Substitutions in a minibinder against a bacterial acyl-CoA thioester hydrolase

The binder covered an exposed strand edge on a bacterial acyl-CoA thioester hydrolase, together with the helical surface beside it and parts of the nearby loops. All structures and binding changes described here were computational predictions, and none was observed in an experiment.

Target sequence: MTDTSTDLPGLDDFPARSRDKLRYGDTDRQGHVNNAVFSTLLETGRVELLYPGDGTTMSDEGAAWVIVRIELDLVGEITWPGSVDIGTRVAKVGRSSVTMQQGLFQDGRAVARATTVIVQMDDKTRGSRPLSEELAERFRALQG

Starting binder, 64 residues: HHGGELVMRIRFPDGWRIDTYRLDLDNEDPYYHWYLVVIYDKDDNVVRAFRTYGSLQEVLKEVL

Here is the predicted structure of the unmutated complex.
Amino acid sequence: MTDTSTDLPGLDDFPARSRDKLRYGDTDRQGHVNNAVFSTLLETGRVELLYPGDGTTMSDEGAAWVIVRIELDLVGEITWPGSVDIGTRVAKVGRSSVTMQQGLFQDGRAVARATTVIVQMDDKTRGSRPLSEELAERFRALQG
Amino acid sequence: HHGGELVMRIRFPDGWRIDTYRLDLDNEDPYYHWYLVVIYDKDDNVVRAFRTYGSLQEVLKEVL
């Protein structure tokens, strides 16, 4: 009854939020933004969640992340000049994986939606490695 | 069947899509793999297909 509008994520539905300013080099002479910029903006959102800049990382010691799956819906154009808001949330915490959901918004209008699965890999064995409980709890705090 | 695992799907507003399959399932490298990229028009016809090597993020940048 209440909730087809609440099923559509807006920027405020994402607990992690980033903002990036478009560069002139992201555009052609007519102000059309290259599609590669979607990838760059989504990466910024993930990186800011995983490496928040306080000297810590969202990874276990001796491990690294690899992207193993991407679903991307391009739903609107990005225009220059301006900025893009990036929402990032954790949708699922698996045994060795994290599923992230992201939205890109310009002036409140959704321009892309993405789902990305990352897997924690052990640097020495080069295989997947279960998340420590401490790390898993940190990701669960970012579910939204 | 493409013989690989579907690992990326990009949908465009005009109904086109790009599917990417990982081909080298026995490769133990965690980061760099061979992929098959398949581009479909809005009617599910294959317009183009090609192989490429890299990380999945690099493939995403290549096909956008």

In the starting design, which served as the first lead, binder residues Val7, Arg9 and Arg11 formed backbone hydrogen bonds with target Ile70, Leu72 and Leu74, pairing strand with strand. The binder's helix laid Leu56, Leu60 and the terminal Leu64 alongside, and a binder loop reached target Val66, Met121 and Arg126.

With M8E+I10Y+R11I, predicted binding weakened sharply. In the binder's first strand, Met8 had rested on target Ile70, Ile10 had touched target Leu72, and Arg11 had formed a salt bridge with target Asp73. The mutant could not be placed reliably, so its contacts were unknown and no single substitution could be blamed.

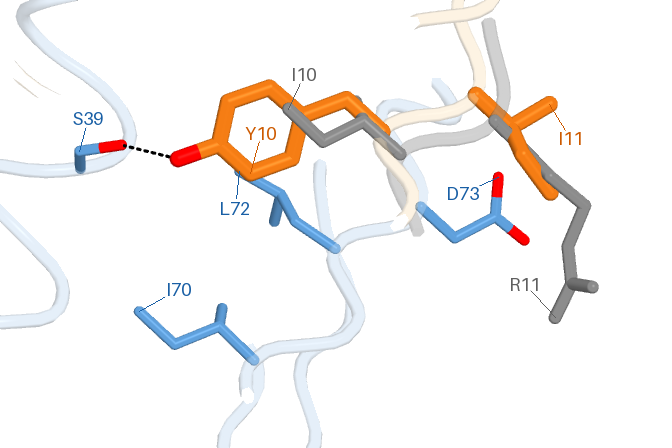
R11I and I10Y near target Ile70, Leu72 and Asp73, with old side chains in gray, new ones in orange and target residues in blue. Dashes in these pictures mark polar contacts in a single prediction; a bond that most other predictions lack is treated as absent in the text.

R11Y+P30S+L64V was predicted to weaken binding greatly. Binder Tyr11 kept the strand pairing but lost the salt bridge, and Ser30 in the loop lost contact with target Arg126. Binder Leu64 had touched target Asn35, Ala36, Ser39 and Leu72, whereas the shorter valine reached only Asn35. Backbone pairing alone was apparently not enough.

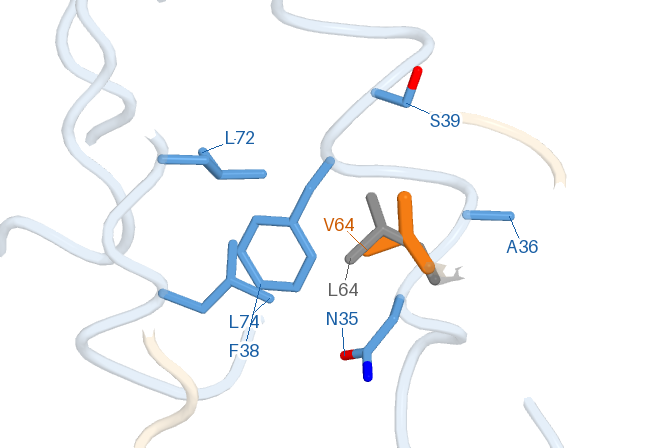
L64V beside target Asn35, Ala36, Ser39 and Leu72.

Computed against the current lead, Y31K+L56Y+L64P was strongly negative for binding. Binder Tyr31 had covered target Val66, and binder Leu56 had lain along target residues 67 to 70. Crowding by the new tyrosine and lost packing at the other two sites were plausible causes, but no trustworthy complex emerged to test them.

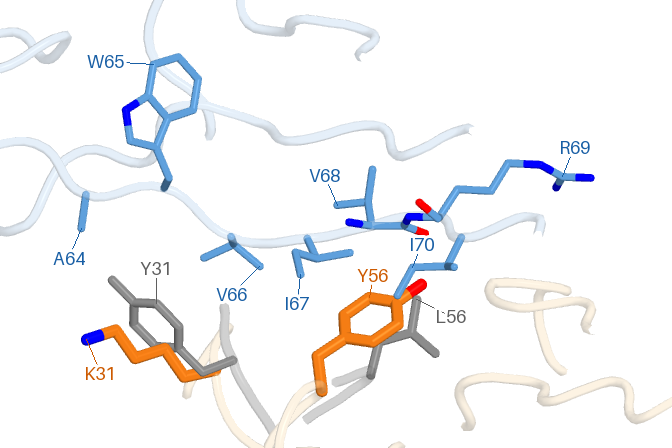
L56Y and Y31K along the target stretch from Ala64 to Ile70.

The L64D mutant was expected to be less able to bind the target. At the binder's terminus, aspartate touched only target Ala36, giving up Asn35, Ser39 and Leu72. This lone substitution suggested that a short, charged side chain was a poor replacement for a nonpolar one able to reach the target leucine.

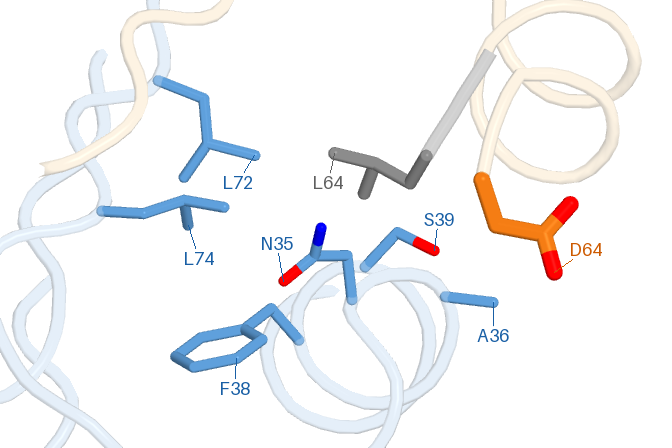
L64D with target Asn35, Ala36, Ser39 and Leu72.

With L6F+Y31E+R51K, modelled binding held about steady, and the lead was unchanged. Binder Phe6, in the first strand, leaned on target Arg69, which leucine had only grazed. Binder Glu31 still met target Val66, and binder position 51 made no lasting contact. The effects could have been small or could have cancelled.

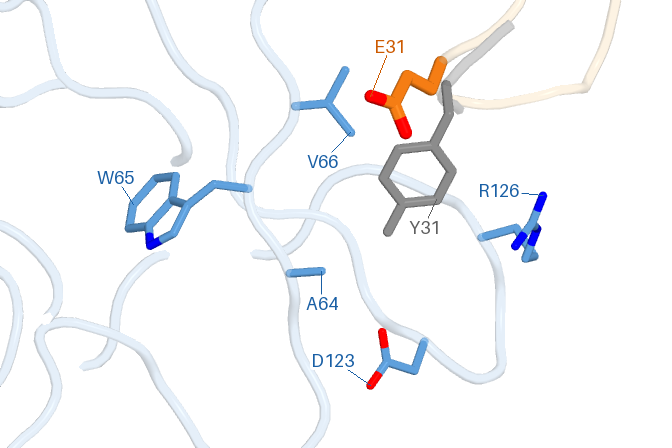
Y31E near target Trp65, Val66 and Arg126.

H1N improved predicted binding, and this mutant became the current lead. Neither histidine nor asparagine at the binder's amino terminus touched the target consistently, so the contacts did not explain the gain.

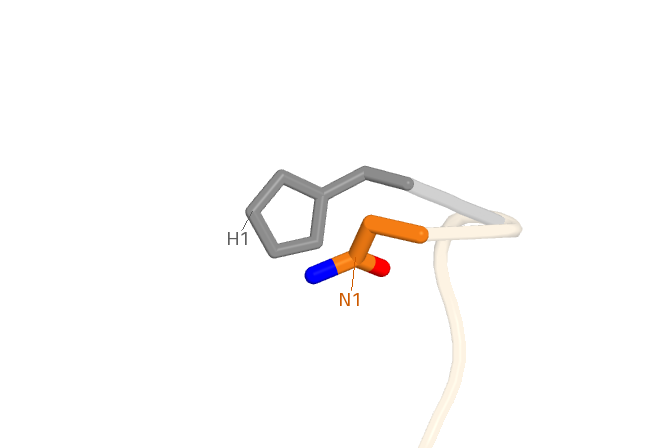
H1N, with no target residue close enough to show.

Compared with the current lead, R9K+P13I+V63F was computed to be negative for binding. Yet binder Lys9 added a salt bridge to target Glu71, Ile13 in the binder loop spread over target Leu74, Val75 and Gly76, and Phe63 in the binder helix brushed target Asn35. Meanwhile, binder Gln57 moved its hydrogen bond from target Arg46 to Glu43. That exchange may have been costly, but the cause was not isolated.

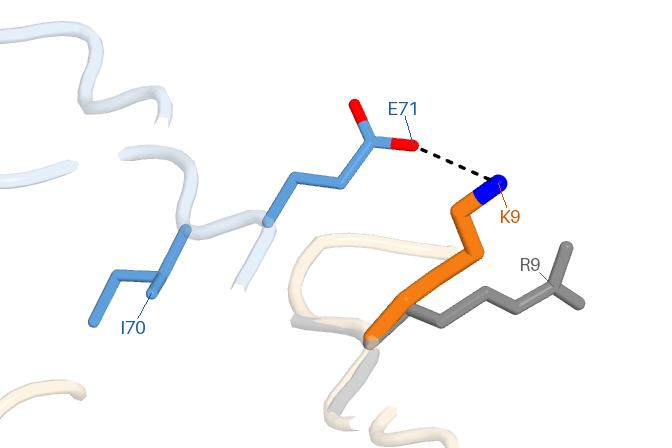
R9K beside target Ile70 and Glu71.

The Q57L substitution was predicted to leave the binder less able to bind. Gln57, in the binder helix, had hydrogen bonded to target Arg46, whereas leucine lay against target Ile67. A leucine side chain cannot accept a hydrogen bond, and its new packing probably failed to repay the loss.

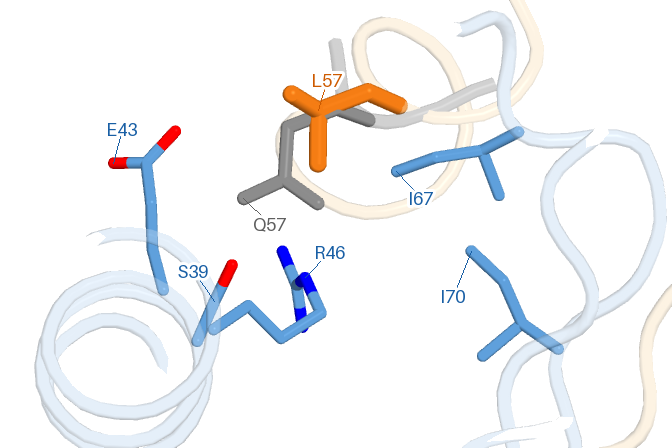
Q57L among target Glu43, Arg46 and Ile67.

With S55T, computed binding weakened. Binder position 55, just ahead of the helix, made no stable target contact with either side chain. The added methyl group might have disturbed the start of the helix, but the contacts offered no explanation.

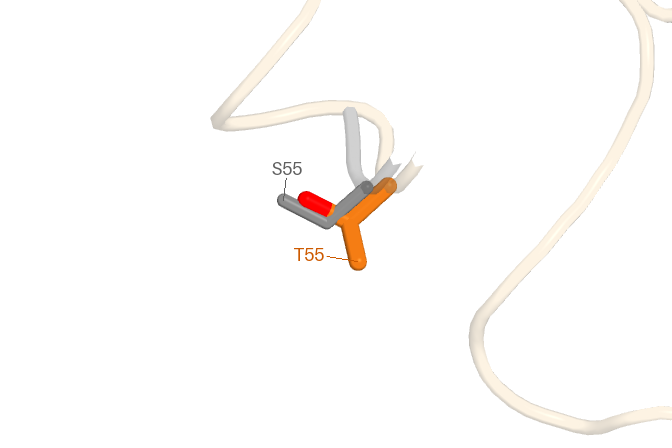
S55T, with no target residue near enough to draw.

F12L weakened predicted binding. At the end of the binder's first strand, both phenylalanine and leucine sat against target Leu74. The larger ring may have covered that nonpolar side chain better, although the contact partner stayed the same.

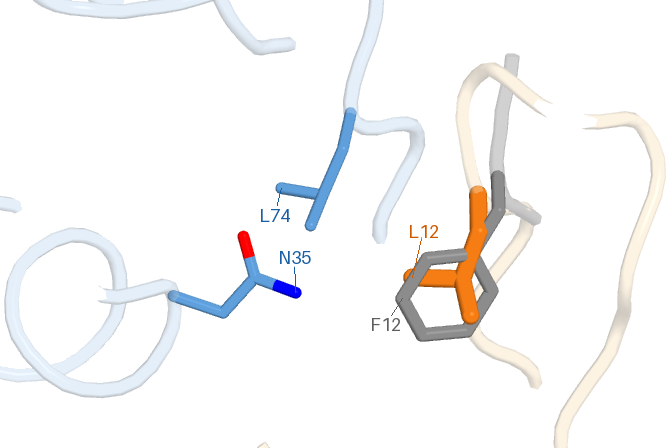
F12L near target Asn35 and Leu74.

Computed against the current lead, V7I+F12I+P30S came out heavily negative for binding. Binder Ile7 kept its backbone bond to target Ile70, but binder Ile12 hardly reached target Leu74. In the binder loop, Ser30 made no stable contact and Asp29 lost its salt bridge to target Arg126. Proline's rigid ring may have held that loop in place, though its share of the loss was not isolated.

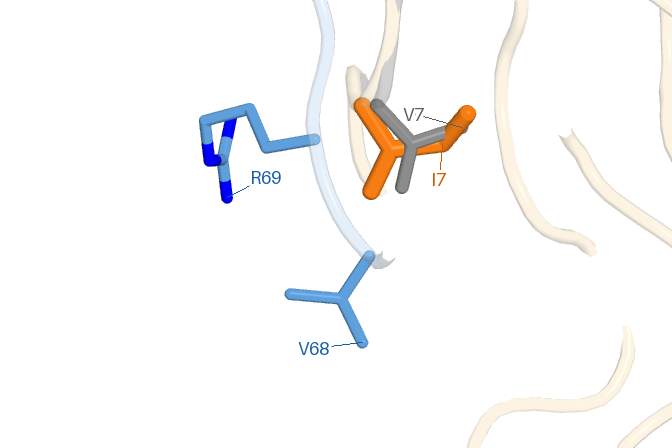
V7I beside target Val68 and Arg69.

The R9S+T20A+L60F mutant was expected to be better able to bind, and it became the current lead. In the binder helix, Leu60 had touched target Ser39 and Ile70, and phenylalanine also reached target Leu42 and Leu72. Binder Ser9 preserved the strand pairing, Ala20 in the second strand made no steady contact, and Gln57 gained packing against target Ile67. Fuller filling of the space between the target's helix and strand was an attractive explanation, but the ring was never tested alone.

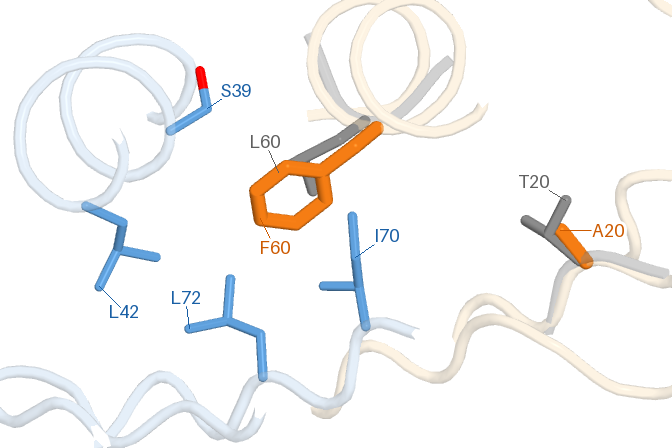
L60F and T20A, shown with target Ser39, Leu42, Ile70 and Leu72.

With R11Q+F12W+L64E, predicted binding fell steeply. Binder Gln11 lost the salt bridge to target Asp73, and binder Glu64 left target Ser39 and Leu72, only skimming Asn35. Binder Trp12 kept target Leu74 and added Asn35, apparently without making up the difference. The result fitted the earlier losses involving binder positions 11 and 64.

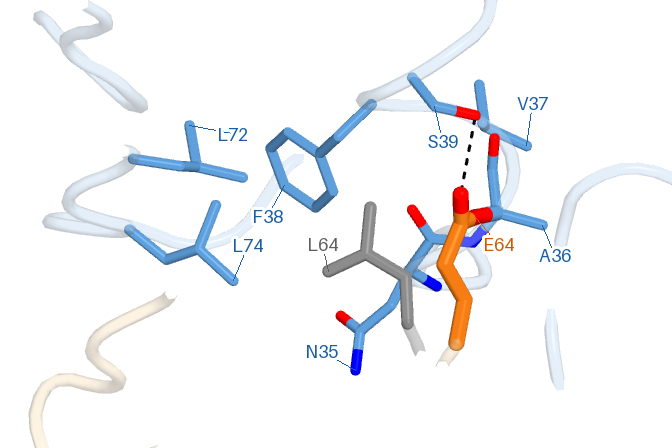
L64E near target Asn35, Ser39 and Leu72.

S9R+P13I+E62M strengthened modelled binding, and the mutant took over as the current lead. Binder Arg9 returned with the same backbone bonds, and Met62 in the helix had no regular target partner. Where binder Pro13 had touched only target Leu74, isoleucine also covered Val75 and Gly76. Binder Arg11 gained packing on target Asp73, while binder Gln57 lost its bond to target Arg46. The wider loop contact may have helped, but P13I had also appeared in a weaker mutant, so the accompanying residues seemed to matter.

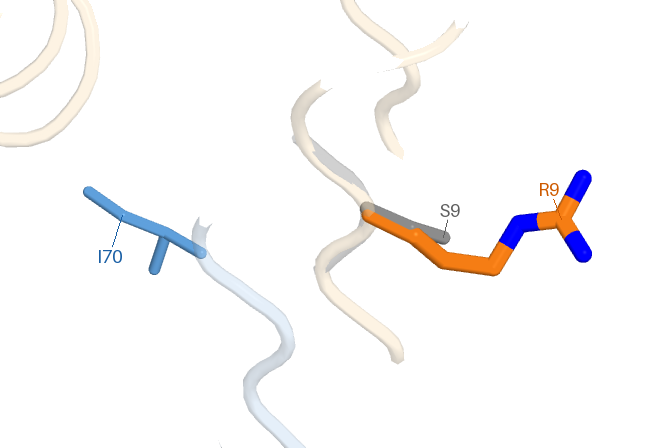
S9R beside target Ile70.

Set against the current lead, F12L+E28P+F60A was computed to be roughly flat for binding and was not kept. Binder Leu12 still met target Leu74, and binder loop position 28 still grazed target Arg126. Binder Ala60 retained only a faint touch on target Ile70, and binder residues 13, 56 and 64 lost some packing too. The contacts did not explain this tolerance, which cautioned against crediting the earlier gain to binder Phe60 alone.

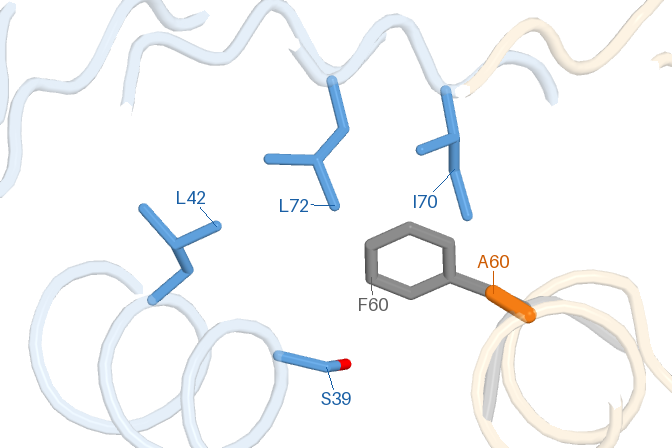
F60A facing target Ser39, Leu42, Ile70 and Leu72.

The F12L+R22L+Q57L mutant was predicted to be about as able to bind as the current lead, which stayed in place. Binder Leu12 and Leu57 kept the contacts with target Leu74 and Ile67 respectively, and position 22 in the binder's second strand had no stable contact. F12L and Q57L had each been harmful alone, so either the background or R22L presumably altered the balance.

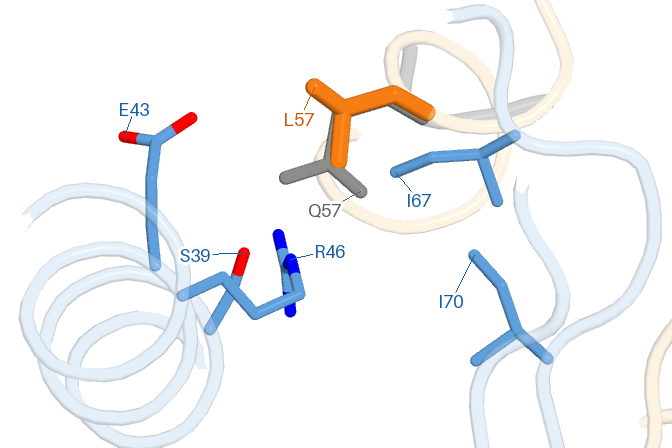
Q57L with target Ser39, Arg46 and Ile67.

With Q57L alone, predicted binding held about steady, and the substitution was not adopted. Both side chains rested on target Ile67. Binder Gln57 no longer bonded to target Arg46 in this lead, so leucine had no such bond to remove, which probably explained why the earlier penalty disappeared.

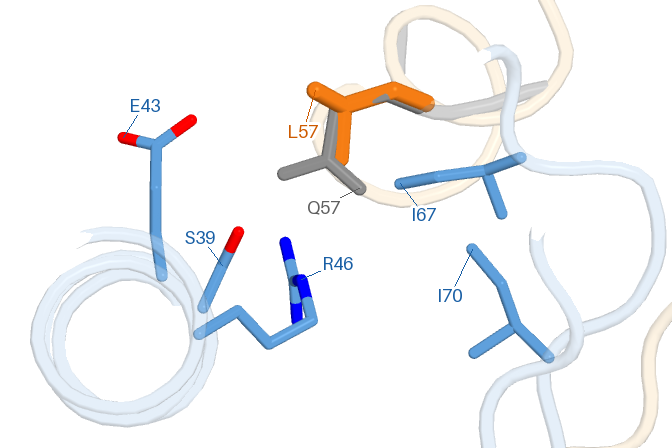
Q57L near target Arg46, Ile67 and Ile70.

L36V had essentially no effect on computed binding and was not carried forward. This position in the binder's third strand made no persistent target contact before or after, and the fold apparently tolerated the smaller side chain.

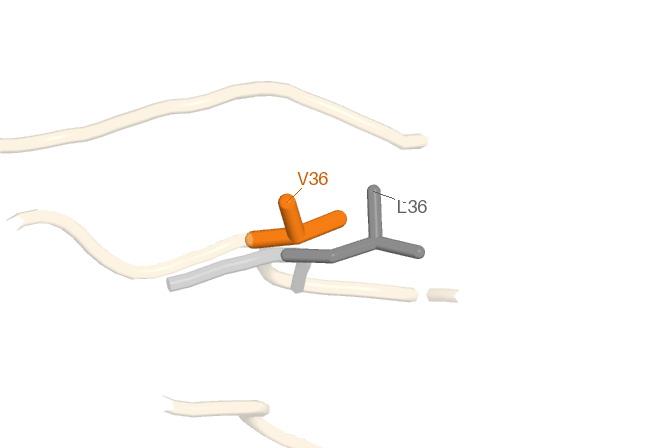
L36V, with no target residue within drawing range.

The best design overall was the lead established by S9R+P13I+E62M. It differed from the start by H1N+P13I+T20A+L60F+E62M, had a confidently modelled interface, and was predicted to bind far better.

Final binder: NHGGELVMRIRFIDGWRIDAYRLDLDNEDPYYHWYLVVIYDKDDNVVRAFRTYGSLQEVFKMVL

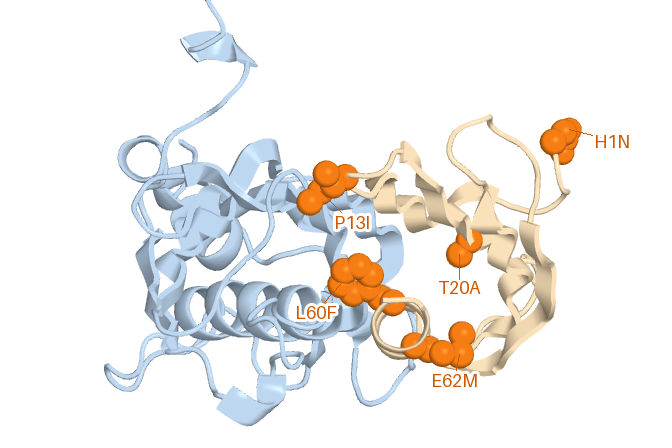
The whole final complex, with the target in pale blue, the binder in pale orange and side chains that differ from the start as orange spheres.

The predictions favored a binder strand paired through positions 7, 9 and 11 with target Ile70, Leu72 and Leu74. Binder position 9 accepted serine or arginine, while every lead kept arginine at 11, opposite target Asp73. Nonpolar binder side chains surrounded this pairing: Ile10 on target Leu72, Phe12 and Ile13 around target Leu74, Leu56 along the target strand, and Phe60 and Leu64 between target Ser39 and Leu72. Phenylalanine was a reasonable choice at binder positions 12 and 60, though dispensable in some combinations. Binder Asp29 and Pro30 held the loop against target Arg126.

The predictions argued against short or acidic residues at binder position 64, threonine at 55, and replacing Gln57 while it bonded to target Arg46. Removing binder Arg11 or Pro30 always accompanied large predicted losses, although only alongside other substitutions. Extra contacts alone did not ensure better predicted binding, and a substitution's effect could change with the design that carried it.